# Substitutions at the interface of a minibinder with Ribonuclease HII

The target was Ribonuclease HII, with the sequence: MLVLGIDEAGRGACIGPMVIAGVLVRKQDEGRLKKLGVRDSKELSPSQRKRLAKEIEKIAKDIIIQKIGPCRIDAYRKEGINLNQLECMKFADIINLLSPDLAIVDCPQVSTGKFEKFLKKMLRVKTELKVENYAERWPAVAAASIIAKVKRDSEIEELKKKYGFRGSGYPGDPETQEWLENWIKNHKDFPDCVRKTWENVKELKKSRFSLLAWLKRI

The starting minibinder had the sequence: EKKIIVIDEIEIVPASEAPQDLGDEEYAVKITYKKYDPEDPDKYTDEIKYFPYSYSPAEVLKLL

Predicted complex (target, then binder):
Amino acid sequence: MLVLGIDEAGRGACIGPMVIAGVLVRKQDEGRLKKLGVRDSKELSPSQRKRLAKEIEKIAKDIIIQKIGPCRIDAYRKEGINLNQLECMKFADIINLLSPDLAIVDCPQVSTGKFEKFLKKMLRVKTELKVENYAERWPAVAAASIIAKVKRDSEIEELKKKYGFRGSGYPGDPETQEWLENWIKNHKDFPDCVRKTWENVKELKKSRFSLLAWLKRI
Amino acid sequence: EKKIIVIDEIEIVPASEAPQDLGDEEYAVKITYKKYDPEDPDKYTDEIKYFPYSYSPAEVLKLL
């Protein structure tokens, strides 16, 4: 019996990719994940997550990671596809590729029934679904959350080196907001690592190029 | 055997874009991805592969 856990990292960030991970395990190996201390990625330190990611890679049958960059996220949103729909589409891709007996998914929206109904329409395989809020209590989902988080953190570190920013990449982070403000002060637009359809990003660009800002230059 | 794959992009493209002959197919599935060494998590190859549009996702996975 093959069990697939799916989770994401970086959904709400305004900088960098959203990362979705699918971790396929044999049913008998779920206990091994639990014994290693695989649990909710938020309860783990960065060094613990990196160490456990290596152990998960040894135990898993297969791992599929989807990295969805800011430009692609913005393109979907401009076409009227919201993040819940986008995640659902990408979850279906992973399920279809891996063809598990059981897929357990961490639902990004309150209504698990609506999400499951939409997900089922896109499946081309015979897979049993468990669509739950906070599904990280399942070892395969907890493993997926760790893999997604480690991969996204690595992507963010590369962006920090390239652009010199010093934040988490989330709208609520003062360091991220400060970097965005400084960037748009000195450039005509944000770089490709920024999700330009995010409200905080649109507001910064609007404020920078407003009529009031133009008048103050005089 | 074991697959650790980071998919960067999946596209539907004209079959003529594929480097190999896809026969009667009008379209191909183009997958841009990284394939990681299952023995070394820091080593990967950058891959681009084209598959007949008629292939199932399961058939595609076997060939990645």
């Amino acid at each position: 019996m093959l069990v697939l856990g799916i989770d994401e990292a970086g959904r709400g960030a305004c900088i960098g990719p959203m990362v979705i991970a699918g971790v396929l395990v044999r049913k008998q190996d779920e206990g091994r994940l639990k014994k290693l201390g695989v649990r909710d990625s938020k309860e783990l330190s960065p060094s613990q997550r990196k160490r456990l990611a290596k152990e998960i890679e040894k135990i898993a049958k297969d791992i599929i990671i989807q990295k969805i960059g800011p430009c692609r996220i913005d393109a979907y949103r401009k076409e009227g596809i919201n993040l819940n729909q986008l995640e659902c589409m990408k979850f279906a891709d992973i399920i279809n590729l891996l063809s598990p007996d059981l897929a357990i998914v961490d639902c990004p929206q309150v209504s698990t029934g609506k999400f499951e109904k939409f997900l089922k329409k896109m499946l081309r395989v015979k897979t049993e679904l468990k669509v739950e809020n906070y599904a990280e209590r399942w070892p395969a989902v907890a493993a997926a959350s760790i893999i997604a988080k480690v991969k996204r953190d690595s992507e963010i570190e590369e962006l920090k080196k390239k652009y010199g920013f010093r934040g988490s990449g989330y709208p609520g982070d003062p360091e991220t907001q400060e970097w965005l403000e400084n960037w748009i002060k000195n450039h005509k637009d944000f770089p490709d690592c920024v999700r330009k359809t995010w409200e905080n990003v649109k507001e910064l660009k609007k404020s920078r190029f407003s009529l009031l800002a133009w008048l103050k230059r005089i | 055997e074991k697959k650790i794959i980071v998919i960067d992009e999946i596209e539907i493209v004209p079959a003529s874009e594929a480097p190999q002959d896809l026969g009667d197919e009008e379209y191909a599935v183009k997958i841009t991805y990284k394939k990681y060494d299952p023995e070394d998590p820091d080593k990967y190859t950058d891959e681009i592969k084209y598959f007949p549009y008629s292939y199932s996702p399961a058939e595609v996975l076997k060939l990645l």

All structures and binding outcomes described here are computational predictions, and none has been measured.

## The first strand and a loop beside it

The first variant, I7E/P41V, altered the binder's first strand and a loop, and was expected to be a weaker binder than the starting design. Binder I7 had rested against target I64 while its backbone hydrogen-bonded to those of target I65 and K67, whereas binder P41 had only grazed target E57. The variant could not be placed on the target with confidence. A charge in a hydrophobic contact was a plausible cause, although the two substitutions were not separated. The starting design remained the incumbent, the best design so far and the basis for the next variant.

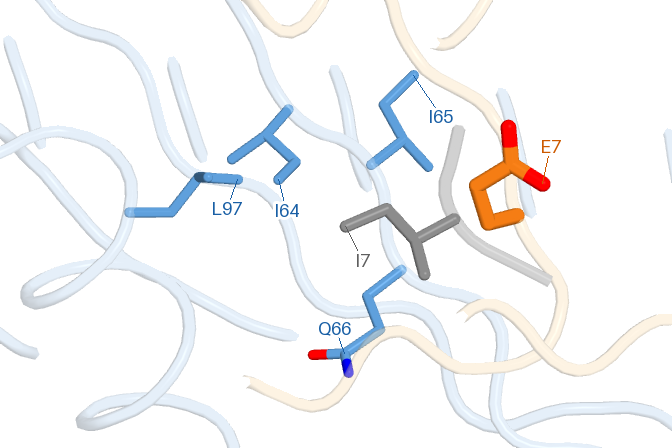
Binder substitution I7E, with the old side chain in gray, the new one in orange, and target I64, I65, Q66 and L97 in blue. Throughout, dashed lines are the polar contacts of just the one model drawn; the discussion ignores those that don't recur across predictions.

Shortening a side chain on the same strand with I4V was also predicted to give a weaker binder. Binder I4 had lain against target E57 and I63, and with valine no reliable binding mode emerged. Both residues suit a β-strand, which suggested that the extra carbon of isoleucine helped to fill this site.

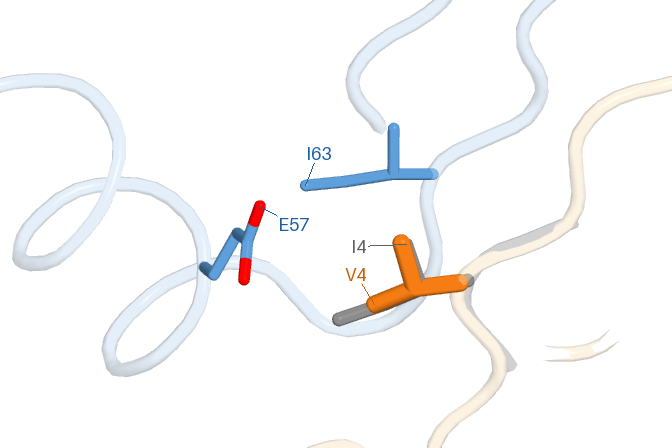
Binder substitution I4V beside target E57 and I63.

## The helix and the paired strand

L61G, in the binder's helix, was expected to make a far stronger binder, and this variant became the incumbent. The leucine had contacted target L98, while the glycine only brushed target L97. Elsewhere, binder K3 gained packing against target D62, and binder P57 lost its contact with target L97. These changes did not readily explain so large a gain, especially as glycine usually destabilizes helices. The bulky leucine may have kept the helix and strand from settling on the target together.

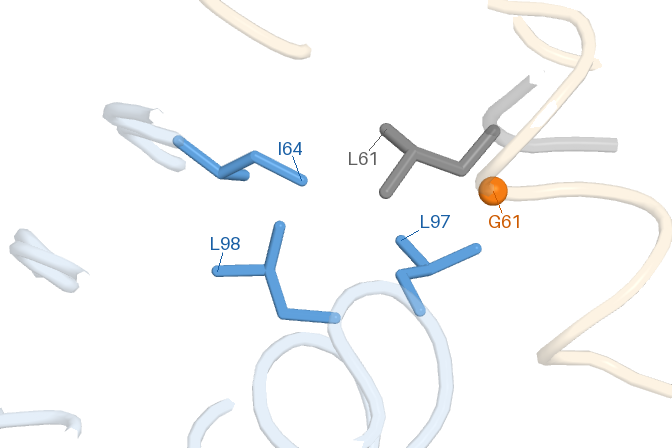
Binder substitution L61G with target I64, L97 and L98.

The first-strand variant I5S was predicted to be a far weaker binder than the new incumbent. Serine kept the backbone hydrogen bonds that isoleucine had made with target I63 and I65, so the contacts left the loss unexplained. One possibility was that a β-branched, hydrophobic residue held the strand in its pairing conformation better than a small polar one.

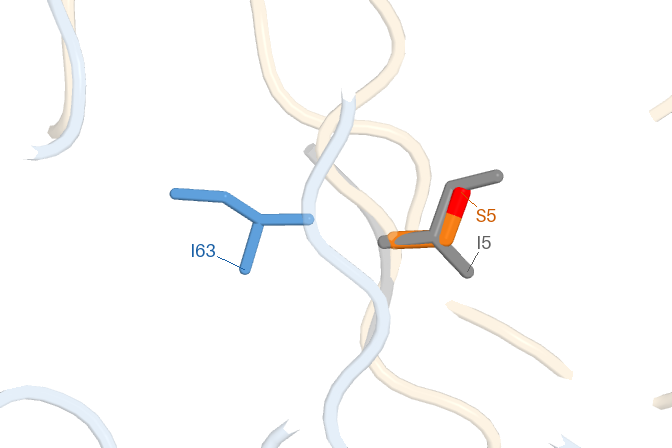
Binder substitution I5S next to target I63.

With V60L in the helix, the design was expected to bind about as well as the incumbent, which was retained. Binder V60 had packed against target L97, and leucine, despite being larger, made only marginal contact with it. Added hydrophobic bulk in this shape appeared to offer nothing.

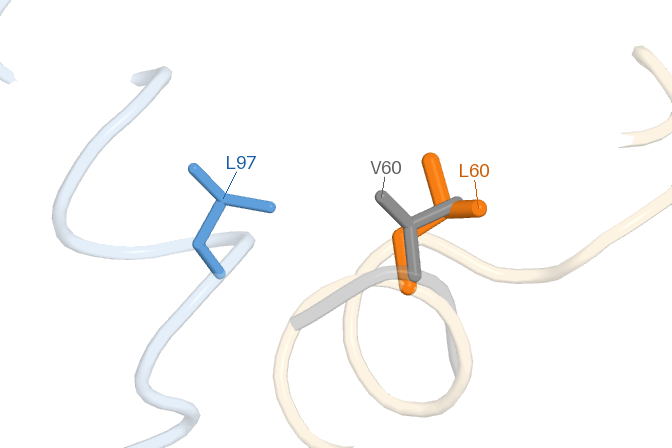
Binder substitution V60L and target L97.

## Charged and hydrophobic positions along the first strand

The adjacent first-strand substitutions E9R/I10V gave what was expected to be a weaker binder. Binder E9 had formed a salt bridge with target R72. Arginine still lay against that residue, but set one positive charge beside another. Binder I10 had touched target D93, whereas valine found no consistent partner. Charge repulsion, lost packing or both could have been responsible.

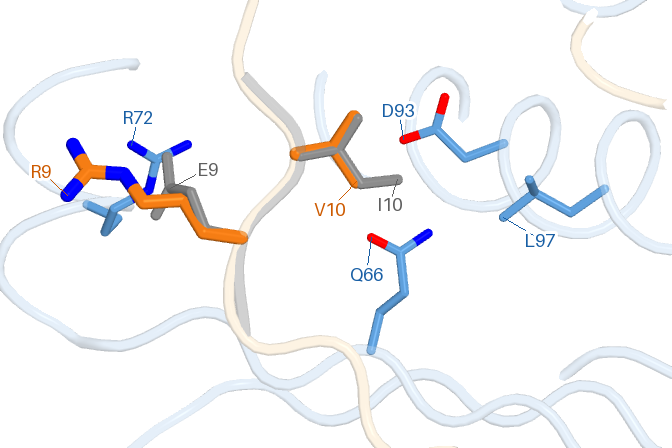
Binder substitutions E9R/I10V with target Q66, R72, D93 and L97.

K2M/I7D changed the N-terminal loop and the first strand, and the predicted result was a far weaker binder. Binder K2 had donated hydrogen bonds to the backbone of target E57, K58 and A60, at the end of a helix, where exposed carbonyl groups suit a lysine. A methionine side chain cannot make such bonds. At binder position 7, aspartate placed a charge where isoleucine had met target I64 and Q66. The complex could not be modelled reliably, and the loss could not be assigned to either substitution alone.

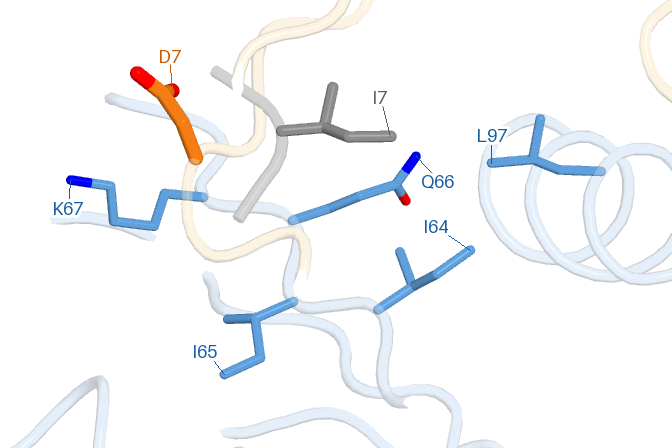
Binder substitution I7D with target I64, I65, Q66, K67 and L97.

On its own, I7S was expected to yield a weaker binder. The backbone pairing with target I65 and K67 survived, but the packing against target I64 and Q66 disappeared, as did the salt bridge from binder D8 to target K67. New contacts from binder V6 to target K67 and from binder E9 to target Y76 apparently did not compensate. Position 7 therefore seemed to contribute through its hydrophobic side chain as well as its backbone.

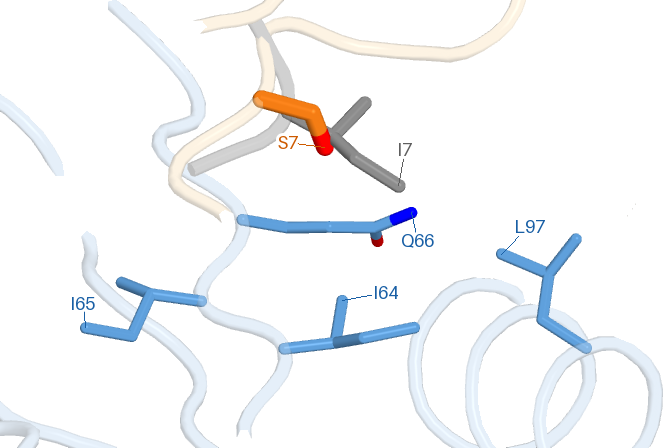
Binder substitution I7S with target I64, I65, Q66 and L97.

## Polar contacts and the C-terminus

The loop variant P41T was predicted to be a stronger binder and became the incumbent, now carrying L61G/P41T. Where proline had scarcely reached target E57, threonine packed against it and hydrogen-bonded to both target K54 and E57. A small side chain bearing a hydroxyl probably suited this charged face of the target helix, since proline has no hydrogen bond donor to offer.

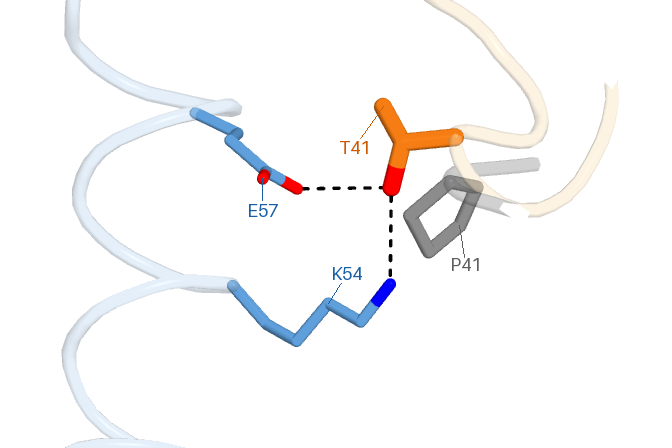
Binder substitution P41T beside target K54 and E57.

E9N, on the first strand, left the expected binding essentially unchanged and was not carried forward. Asparagine stayed against target R72 and replaced the salt bridge with a hydrogen bond. A neutral polar partner thus seemed to serve this arginine about as well as an acidic one.

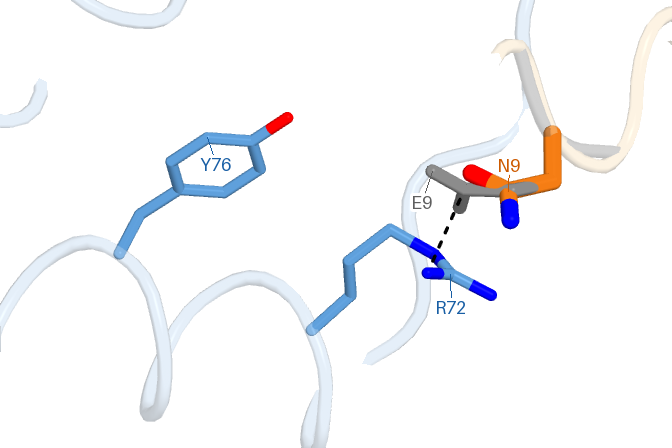
Binder substitution E9N with target R72 and Y76.

Removing the binder's C-terminal side chain with L64G produced a design expected to be a far weaker binder. The leucine had rested on target L97, while the glycine only skimmed target Q85, and the binder shifted on the target. Binder I4 lost its packing with target I63, and binder V6 lost target I65 and K151. Binder K3 gained a salt bridge with target D62 and a backbone hydrogen bond with target K61, but also approached the positive charge of the latter. The terminal leucine appeared to be an anchor that helped position the strand as well.

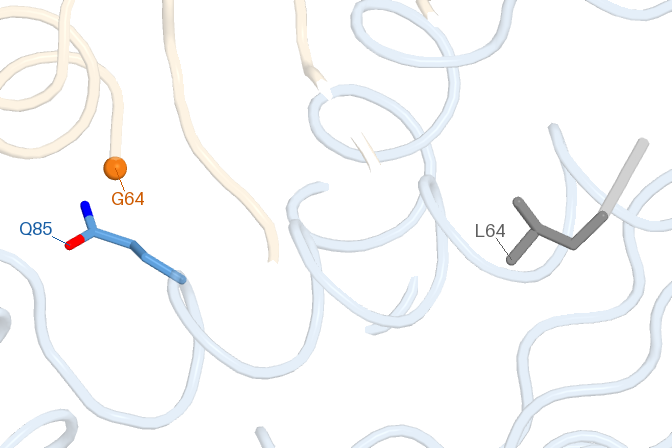
Binder substitution L64G near target Q85, with the old binder superimposed on the new pose.

## Side chains of the strands and helix

Back on the first strand, I7T was expected to make a weaker binder. Threonine preserved the backbone bonds to target I65 and K67 but lost the contact with target I64. Binder K34 also ceased to lie near the like-charged target K67, which was evidently not enough to offset the change. Because threonine is β-branched like isoleucine, the result implied that strand preference could not substitute for hydrophobic bulk here.

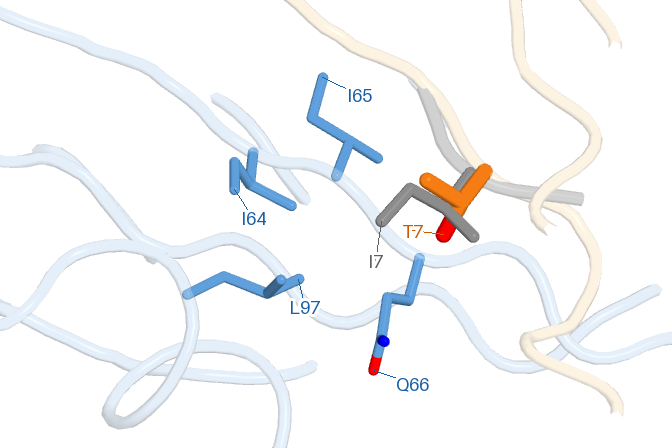
Binder substitution I7T with target I64, I65, Q66 and L97.

The E9D variant was predicted to be neither a stronger nor a weaker binder, and the incumbent stood. Aspartate kept the salt bridge to target R72, although the shorter side chain no longer packed against it. Together with E9N, this suggested that a compatible polar group mattered more at binder position 9 than side-chain length.

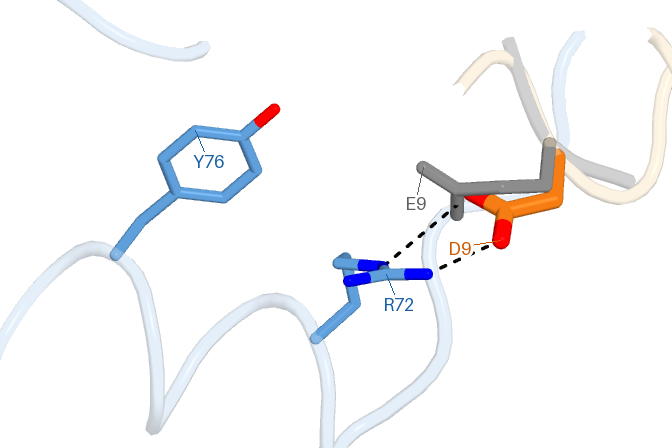
Binder substitution E9D with target R72 and Y76.

K3Y/I4V, at the beginning of the first strand, was expected to give a far weaker binder. Binder K3 had packed against target D62 and used its backbone to hydrogen-bond with target D62 and I63, whereas tyrosine hardly met either. Binder V4 still contacted target E57 and I63. Binder T41 lost its hold on target E57, while binder K2 gained a contact with target K61. This end of the strand pairing may have loosened, but I4V had already been unfavorable in the starting design, so tyrosine could not take all the blame.

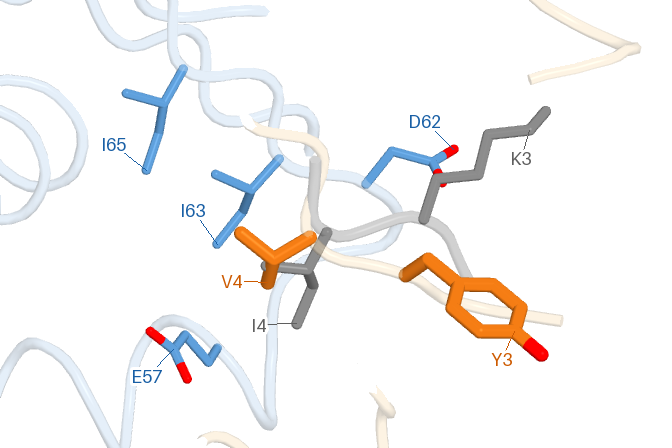
Binder substitutions K3Y/I4V with target E57, D62, I63 and I65.

K34Q/V60I combined substitutions in the second strand and the helix. This variant was expected to be a stronger binder and replaced the incumbent. Binder K34 had sat close to the positive target K67, and the neutral glutamine removed that pairing while only lightly touching target K151. Isoleucine at binder position 60 maintained the packing against target L97, adding a carbon while keeping the β-branch that leucine lacked. Relief of repulsion and a closer hydrophobic fit were both plausible, but neither substitution was tested alone.

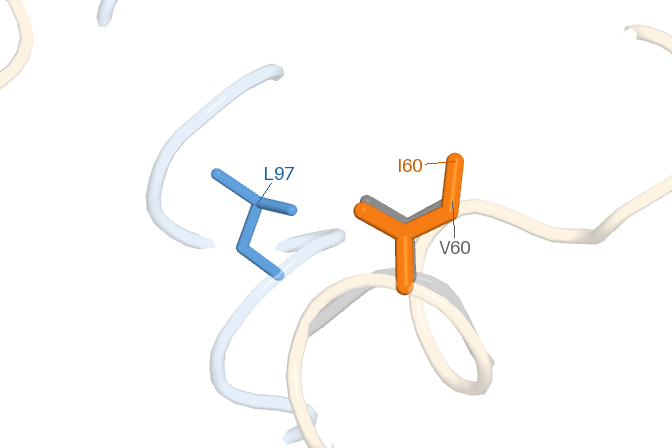
Binder substitution V60I beside target L97.

## The interface as a whole

The best design carried K34Q/P41T/V60I/L61G and was expected to be a far stronger binder than the starting design.

Its sequence was: EKKIIVIDEIEIVPASEAPQDLGDEEYAVKITYQKYDPEDTDKYTDEIKYFPYSYSPAEIGKLL

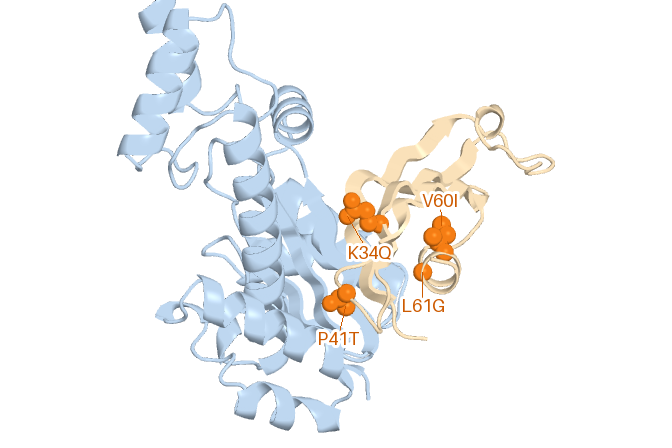
The whole final complex, with the target in pale blue, the binder in pale orange and the side chains that differ from the start as orange spheres.

The predictions favored a binder whose first strand paired with target I63, I65 and K67 through the backbones of binder K3, I5 and I7. Isoleucine was preferred at binder positions 4, 5 and 7, where every smaller or more polar replacement fared worse. Polar contacts flanked this pairing. At one end, binder K2 bonded to the target backbone, binder T41 hydrogen-bonded to target K54 and E57, and binder D42 formed a salt bridge with target K54. At the other, binder D8 paired with target K67, and glutamate, aspartate or asparagine at binder position 9 served target R72 about equally.

Toward the binder's C-terminus, the predictions favored hydrophobic I60 and L64 against target L97, with glycine rather than leucine at binder position 61. They argued against removing the side chain of binder L64 and, less directly, against replacing binder K2 or K3 or shortening binder I10, changes seen only in double substitutions. With the same caveat, they favored keeping positive charge away from binder positions 9 and 34, where it lay close to target R72 and K67.